Researcher: The target is an HTH LytTR-type domain-containing protein from a Flavobacteriales bacterium.

Target sequence: MMVLRAPLVLRTAHGPQLFDARTLLRFDAEDKYARATTTDGRRIVVLHPLSDLEERLCCGERIGDLLFARTHRSCIVALHHVSGMDKLRNLVFDEHPAAPLSKRAWQELADLLGSLRHRRP

Starting nanobody, numbered sequentially: QVQLVESGGGLVQAGGTLKLSCAASGSTSGIYLMAWYRQAPGKQRELVASIYFLGSTKYADSVKGRFTISKDNAENTLYLRMNSLKPEDTAVYYCKAGSILSGRYYDYWGQGTQVTVSS

Predicted complex (target, then binder):
């Protein structure tokens, strides 16, 4: 049995699949569903619209020290994986394409990212 | 430190409306979630509604369509508008804030406000 610190079950085309939520980087809208991108670069369509994922991950019971946020109407981002913001206010990851951020959310997210990035020990 | 002060509770007839307020003060910039919980005598405290720092909301099934959670960012005040109240909504209502500071997560609770719905 694999030891998972943050188990999360998501439906896929091949049935329900158990993910470690720590390995999920972002979800992007794809048609009526979403595409999950993992930290190792896998891209997996999950049979959940972003609104369902938002309710589970952003408003529900927090999974450990992970923080997900609906940063754009087309995107949910794992904030604990964000390394910064670029000149166009996109969210930057190490070795992955930047994620969009709505203008409305900018100030609240910048403040919160500051609080997250000072997690040292 | 975050301080939360609830107000707006009281006695109301079944079918009535009430609006709860929760004023947040102190170190509020790290708040990522605010919520209303309630506890009736002899029962466990249960989530009523929550609102995320970017505006996403969640409601208990028992209050969907009747209650509305909202937040005024300028006033740092959380609200719960309760319509079509029922006797089973009778409880102490608590405000909760989830906060992040220096990478650590903290929960803060208000003292609660009593809501009593008479039939």

Modeller: All structures and binding changes here are computed predictions, not measurements.

Researcher: What does F53L/S102N do to the nanobody?

Modeller: Predicted binding is unchanged. In CDR2, Leu53 keeps phenylalanine's contacts with target Glu108, Leu109 and Leu112 but loses Ala69, so leucine seems an adequate hydrophobic substitute. Asn102 in CDR3, like serine, only grazes the target. We keep the starting sequence as the working design.

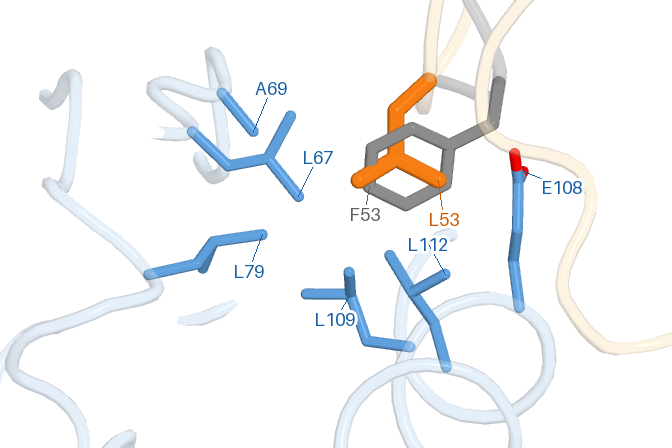
F53L near target Ala69, Leu109 and Leu112, with the old side chain gray, the new orange and target residues blue. Each close-up shows one of several predicted models, with close polar atoms joined by dashes; some don't hold up in repeat predictions, and the text doesn't count them.

Researcher: And Y105W, in CDR3?

Modeller: Predicted binding holds steady, so Tyr105 stays. Tryptophan still lies against target Arg62 and Asp65 and adds Leu66 and Leu67, but loses tyrosine's hydrogen bond to the Asp65 backbone. Gains and losses may cancel.

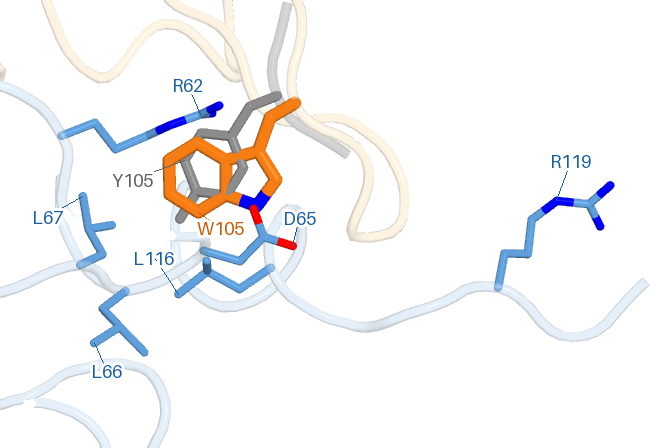
Y105W beside target Arg62, Asp65, Leu66 and Leu67.

Researcher: What about Y52W/L54D, in CDR2?

Modeller: The pair is expected to reduce affinity sharply, and no reliable pose emerges. Tyr52 sits against target Cys58, Leu67, Phe68 and Ala69, and Leu54 against Ala105. Extra bulk or a charge at a hydrophobic contact could be responsible.

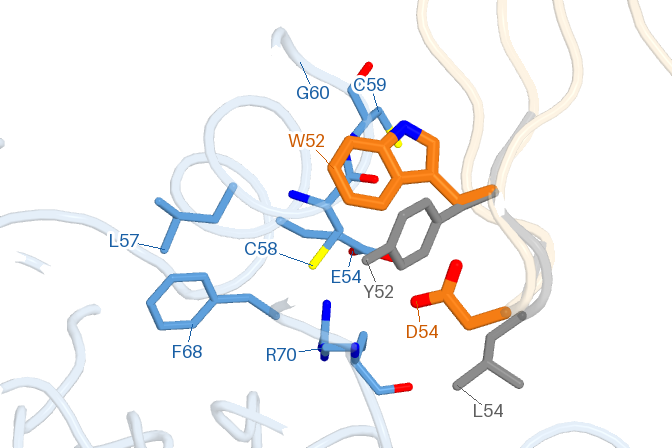
Y52W/L54D overlaid on the earlier pose, near target Glu54, Cys58 and Phe68.

Researcher: How does I100G/Y105G fare?

Modeller: Predicted binding is greatly reduced, with no dependable pose. Ile100 in CDR3 covers target Leu112, Ser115 and Leu116. Glycines remove both that side chain and the Tyr105 ring, and probably loosen the loop.

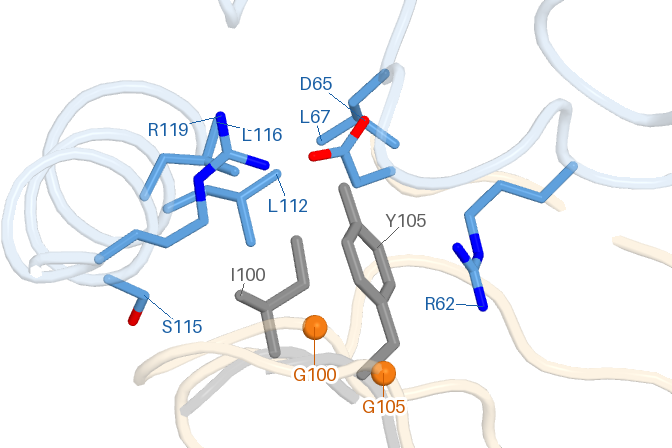
I100G/Y105G overlaid on the earlier pose, near target Arg62, Leu112 and Leu116.

Researcher: What happens with F53R?

Modeller: This replacement is expected to reduce affinity severely, and the complex cannot be modelled confidently. Despite nearby target Glu108, the hydrophobic surface of Ala69, Leu109 and Leu112 probably accommodates a charge poorly.

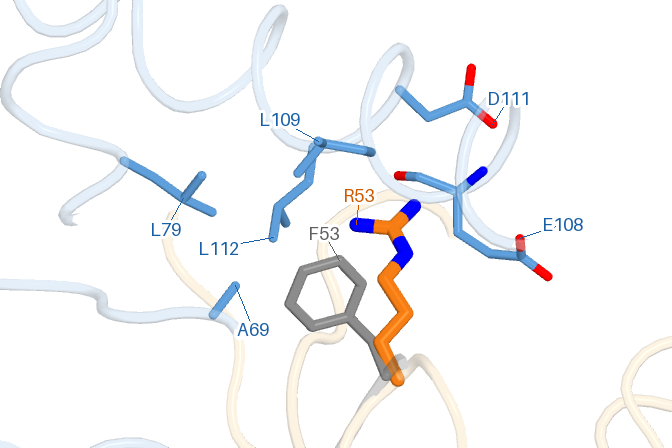
F53R overlaid on the earlier pose, near target Ala69, Glu108 and Leu112.

Researcher: And Y52S/S56W?

Modeller: Predicted binding is reduced, and the pose is uncertain. The pair removes the Tyr52 ring and puts a bulky one where Ser56, also in CDR2, hydrogen-bonds to target Glu54. This trial cannot separate their effects.

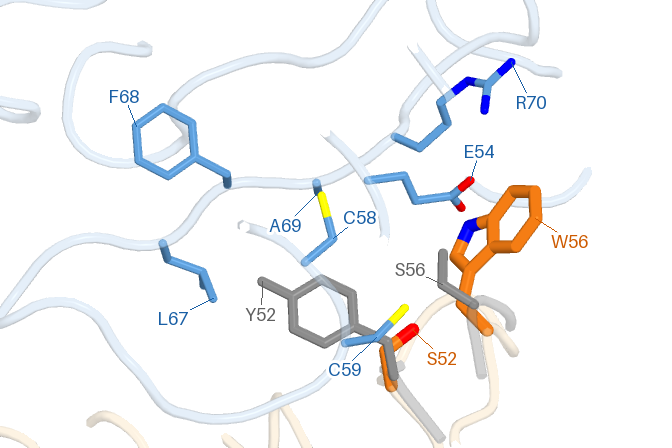
Y52S/S56W near target Glu54, Cys58 and Phe68.

Researcher: What comes of L33R/Y105F?

Modeller: They are expected to enhance affinity, and both enter the working design. Leu33 in CDR1 makes no lasting contact, whereas arginine's long, hydrogen-donating side chain bonds to the backbone of target Cys59 and Gly60. Phe105 gives up the Asp65 hydrogen bond but adds hydrophobic contact with Leu67 and Leu116. Either replacement may contribute.

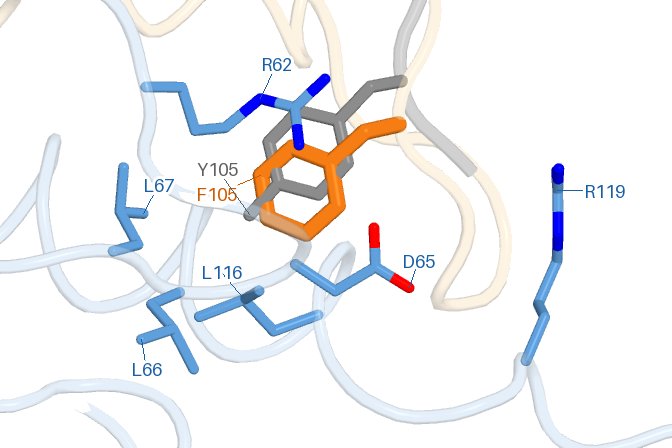
Y105F beside target Arg62, Asp65, Leu67 and Leu116.

Researcher: What about S50Q/Y52F, in CDR2?

Modeller: Predicted binding is reduced. Gln50 retains serine's hydrogen bond to the backbone of target Cys59, but the binder's Arg33 loses its own, perhaps through crowding. Phe52, lacking a hydroxyl, drops the bond to target Phe68's backbone.

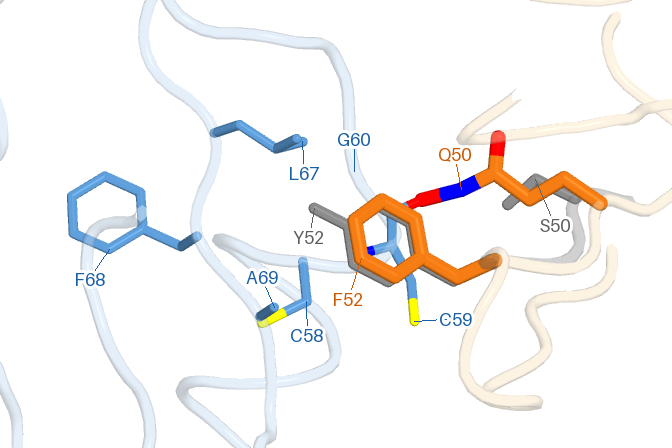
S50Q/Y52F near target Cys59, Gly60 and Phe68.

Researcher: And Y32F/R33S, in CDR1?

Modeller: These are expected to reduce affinity. Phe32 keeps tyrosine's packing against target Arg62, Leu67 and Leu112 but cannot hydrogen-bond to Arg62. Ser33 appears too short to reach Cys59 and Gly60. Both losses may matter.

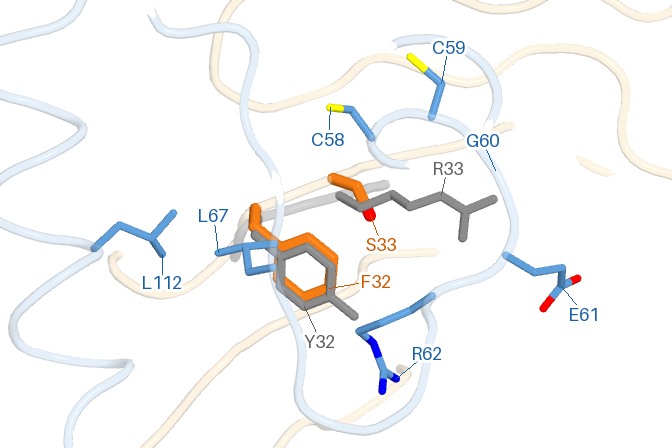
Y32F/R33S near target Cys59, Gly60 and Arg62.

Researcher: How does Y52I/F105I do?

Modeller: Predicted binding is heavily reduced, leaving no trustworthy pose. Branched isoleucines may fit poorly where flat rings lay against target Cys58 and Arg62, though neither replacement is tested alone.

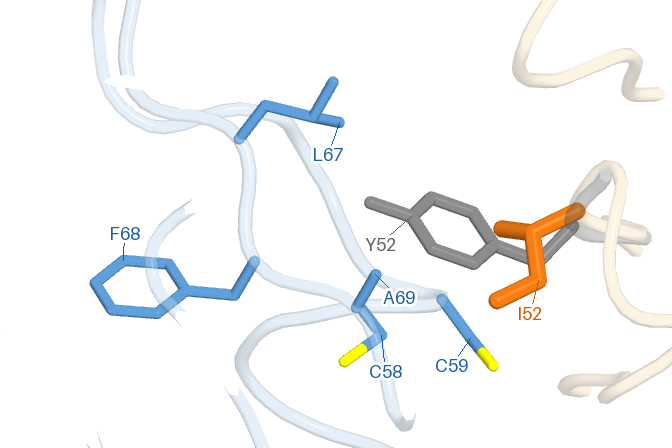
Y52I near target Cys58, Leu67 and Phe68.

Researcher: And F53V/F105Q?

Modeller: A large reduction in affinity is expected, again without a reliable pose. Valine may be too short to span target Ala69 and Leu112, while polar glutamine may suit Leu67 and Leu116 poorly.

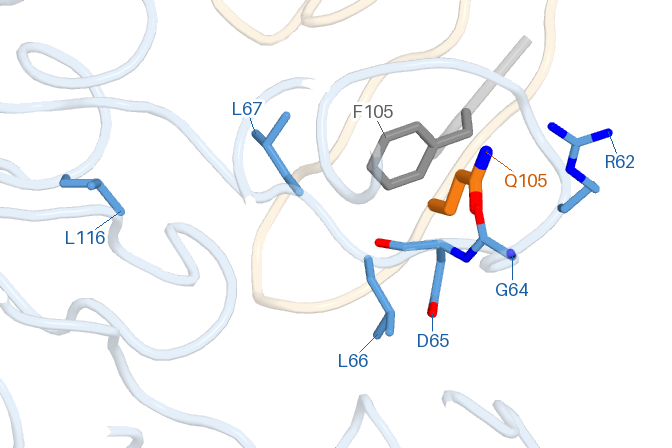
F105Q near target Arg62, Leu67 and Leu116.

Researcher: What does Y52N/S102T do?

Modeller: Predicted binding is strongly reduced, and no pose is convincing. Asn52 puts an amide by a largely hydrophobic patch. In the working design, the backbone of Ser102 hydrogen-bonds to target Ser115 and His118, which branched threonine might disturb. The cause remains open.

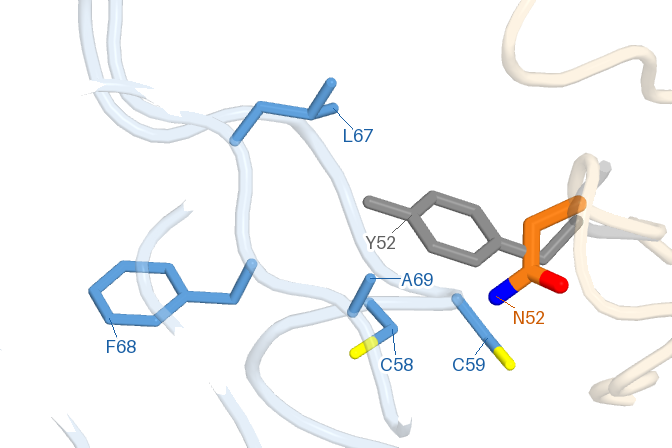
Y52N overlaid on the earlier pose, near target Cys58, Leu67 and Phe68.

Researcher: What about S29T/I100V?

Modeller: Predicted binding is improved, and both are carried forward. Thr29 in CDR1 brushes target Ser115, where serine had no stable contact. The smaller Val100 keeps Ser115 and Leu116 but leaves Leu112, while the binder's Arg33 settles against target Cys59. These shifts do not clearly explain the gain.

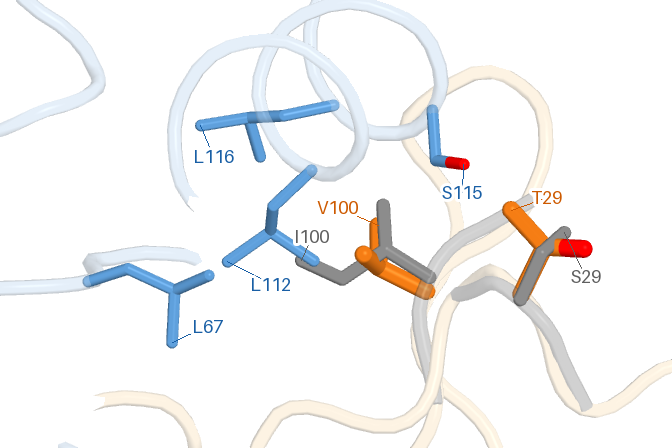
S29T/I100V near target Leu112, Ser115 and Leu116.

Researcher: And S102D/F105I?

Modeller: The pair is expected to reduce affinity. Asp102 keeps the backbone bond to target Ser115 but loses contact with His118, and Ile105 no longer reaches Leu116. A new salt bridge from binder Asp107 to target Arg62 apparently cannot compensate.

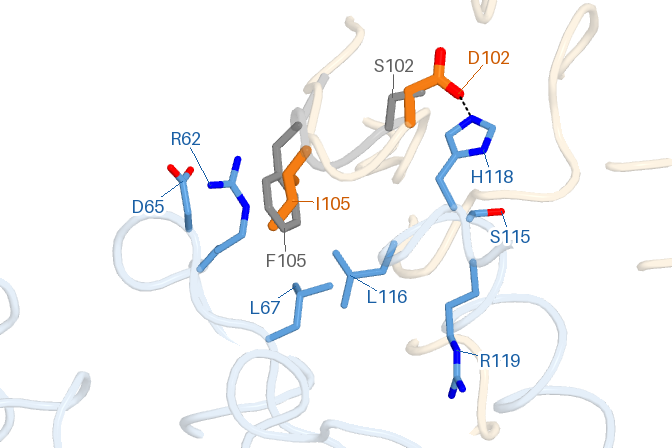
S102D/F105I near target Arg62, Leu116 and His118.

Researcher: What does Y52S do alone?

Modeller: It is expected to enhance affinity, and joins the working design. Serine only skims target Cys58 and Cys59, giving up tyrosine's packing and its bond to Phe68. However, binder Leu54 gains target Thr71, and framework Asn73 hydrogen-bonds to target Glu108, so a small residue may let the loop seat differently. This casts suspicion on Trp56 in the earlier pairing, although the background differed.

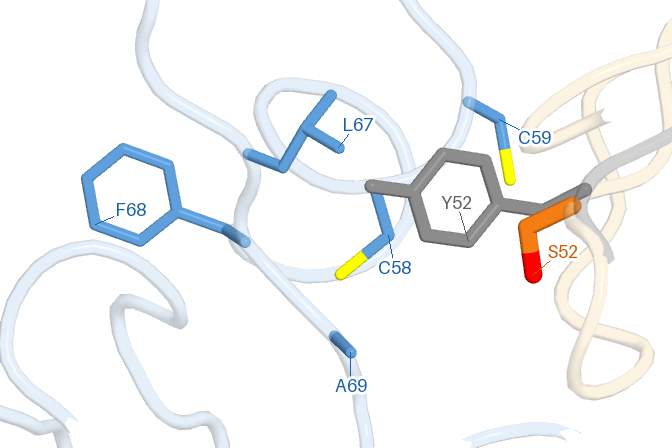
Y52S near target Cys58, Cys59 and Phe68.

Researcher: How about G30M/F105M?

Modeller: Predicted binding is reduced. Met30 in CDR1, like glycine, makes only glancing contact, and Met105 keeps target Arg62, Asp65 and Leu67. Contacts explain little here; losing a rigid ring or glycine's backbone freedom might matter.

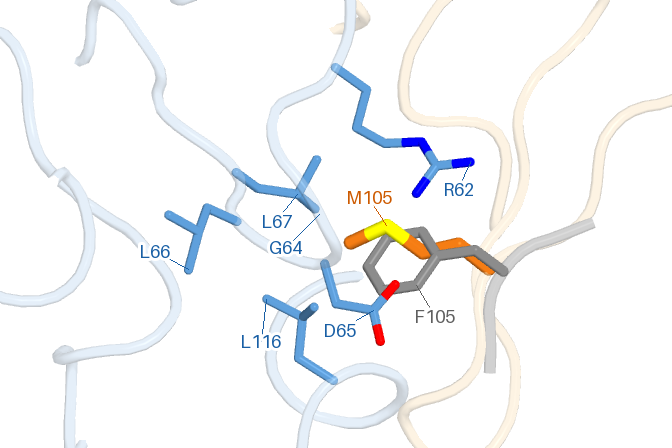
F105M beside target Arg62, Asp65 and Leu67.

Researcher: And Y32F/S52A?

Modeller: Affinity is expected to be reduced. Ala52 skims the same target cysteines as serine, while Phe32 again loses the hydrogen bond to target Arg62. That recurring loss suggests the Tyr32 hydroxyl matters, though Y32F is never isolated.

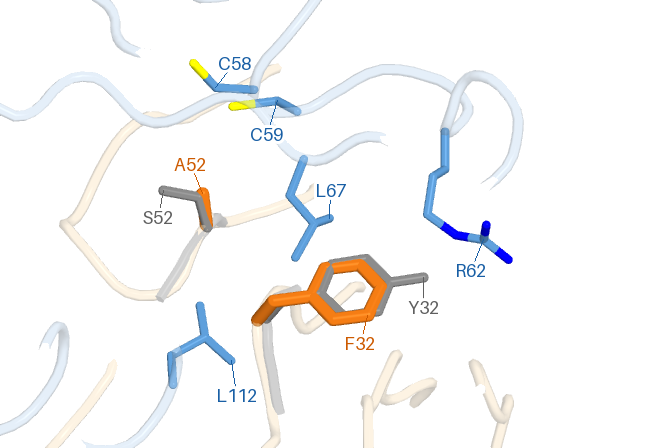
Y32F/S52A near target Cys58, Cys59 and Arg62.

Researcher: What about S56V?

Modeller: Predicted binding is greatly reduced. Valine touches target Glu54 and Cys59 but cannot supply serine's hydrogen bond to Glu54. Binder Ser50 also loses its bond to Cys59, and Leu54 leaves target Thr71. A small polar side chain seems to hold this part of the interface together.

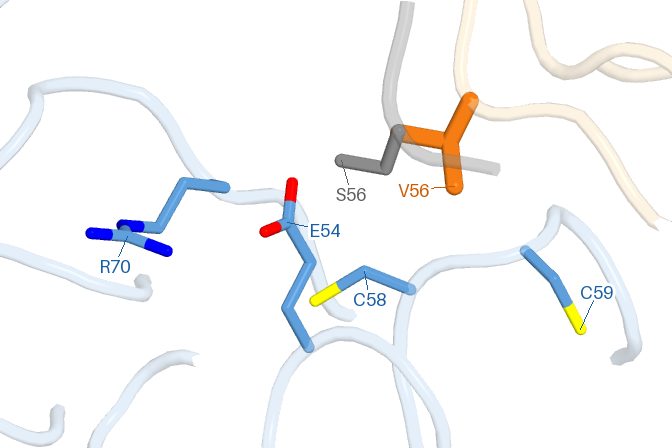
S56V beside target Glu54, Cys58 and Cys59.

Researcher: Which design is best overall?

Modeller: The one carrying S29T/L33R/Y52S/I100V/Y105F, whose predicted binding is greatly improved over the start, with a confidently modelled interface.

Final sequence: QVQLVESGGGLVQAGGTLKLSCAASGSTTGIYRMAWYRQAPGKQRELVASISFLGSTKYADSVKGRFTISKDNAENTLYLRMNSLKPEDTAVYYCKAGSVLSGRFYDYWGQGTQVTVSS

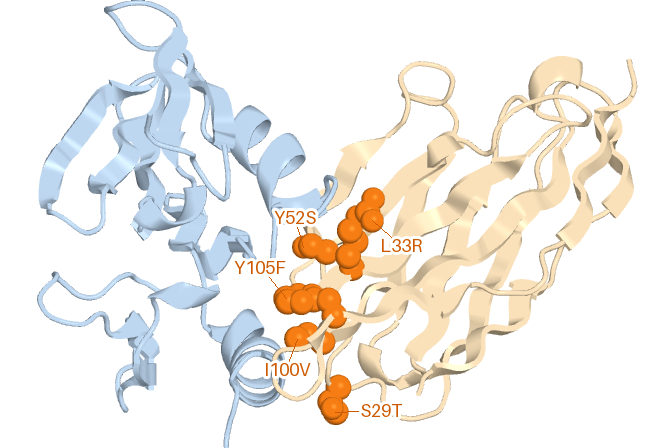
The final complex, with the target pale blue, the binder pale orange and the changed side chains as orange spheres.

Researcher: What does this target want from a binder?

Modeller: The predictions favor hydrophobic packing bordered by hydrogen bonds. Binder position 53 suits phenylalanine or leucine against target Leu109 and Leu112, with Leu54 alongside on Thr71 and Ala105. Position 100 suits valine or isoleucine against Leu116, and 105 an aromatic ring beside Arg62 and Asp65.

Among polar contacts, they favor binder Tyr32 bonding to target Arg62, Arg33 and Ser50 to the Cys59 backbone, and Ser56 to Glu54. The backbone of binder Ser102 and Gly103 holds the target around Ser115. At binder position 52, serine is preferred even though tyrosine touches more.

The predictions argue most directly against arginine at 53 and valine at 56. From paired replacements, they also discourage losing the Tyr32 hydroxyl, removing the ring at 105, or putting tryptophan, isoleucine or asparagine at 52.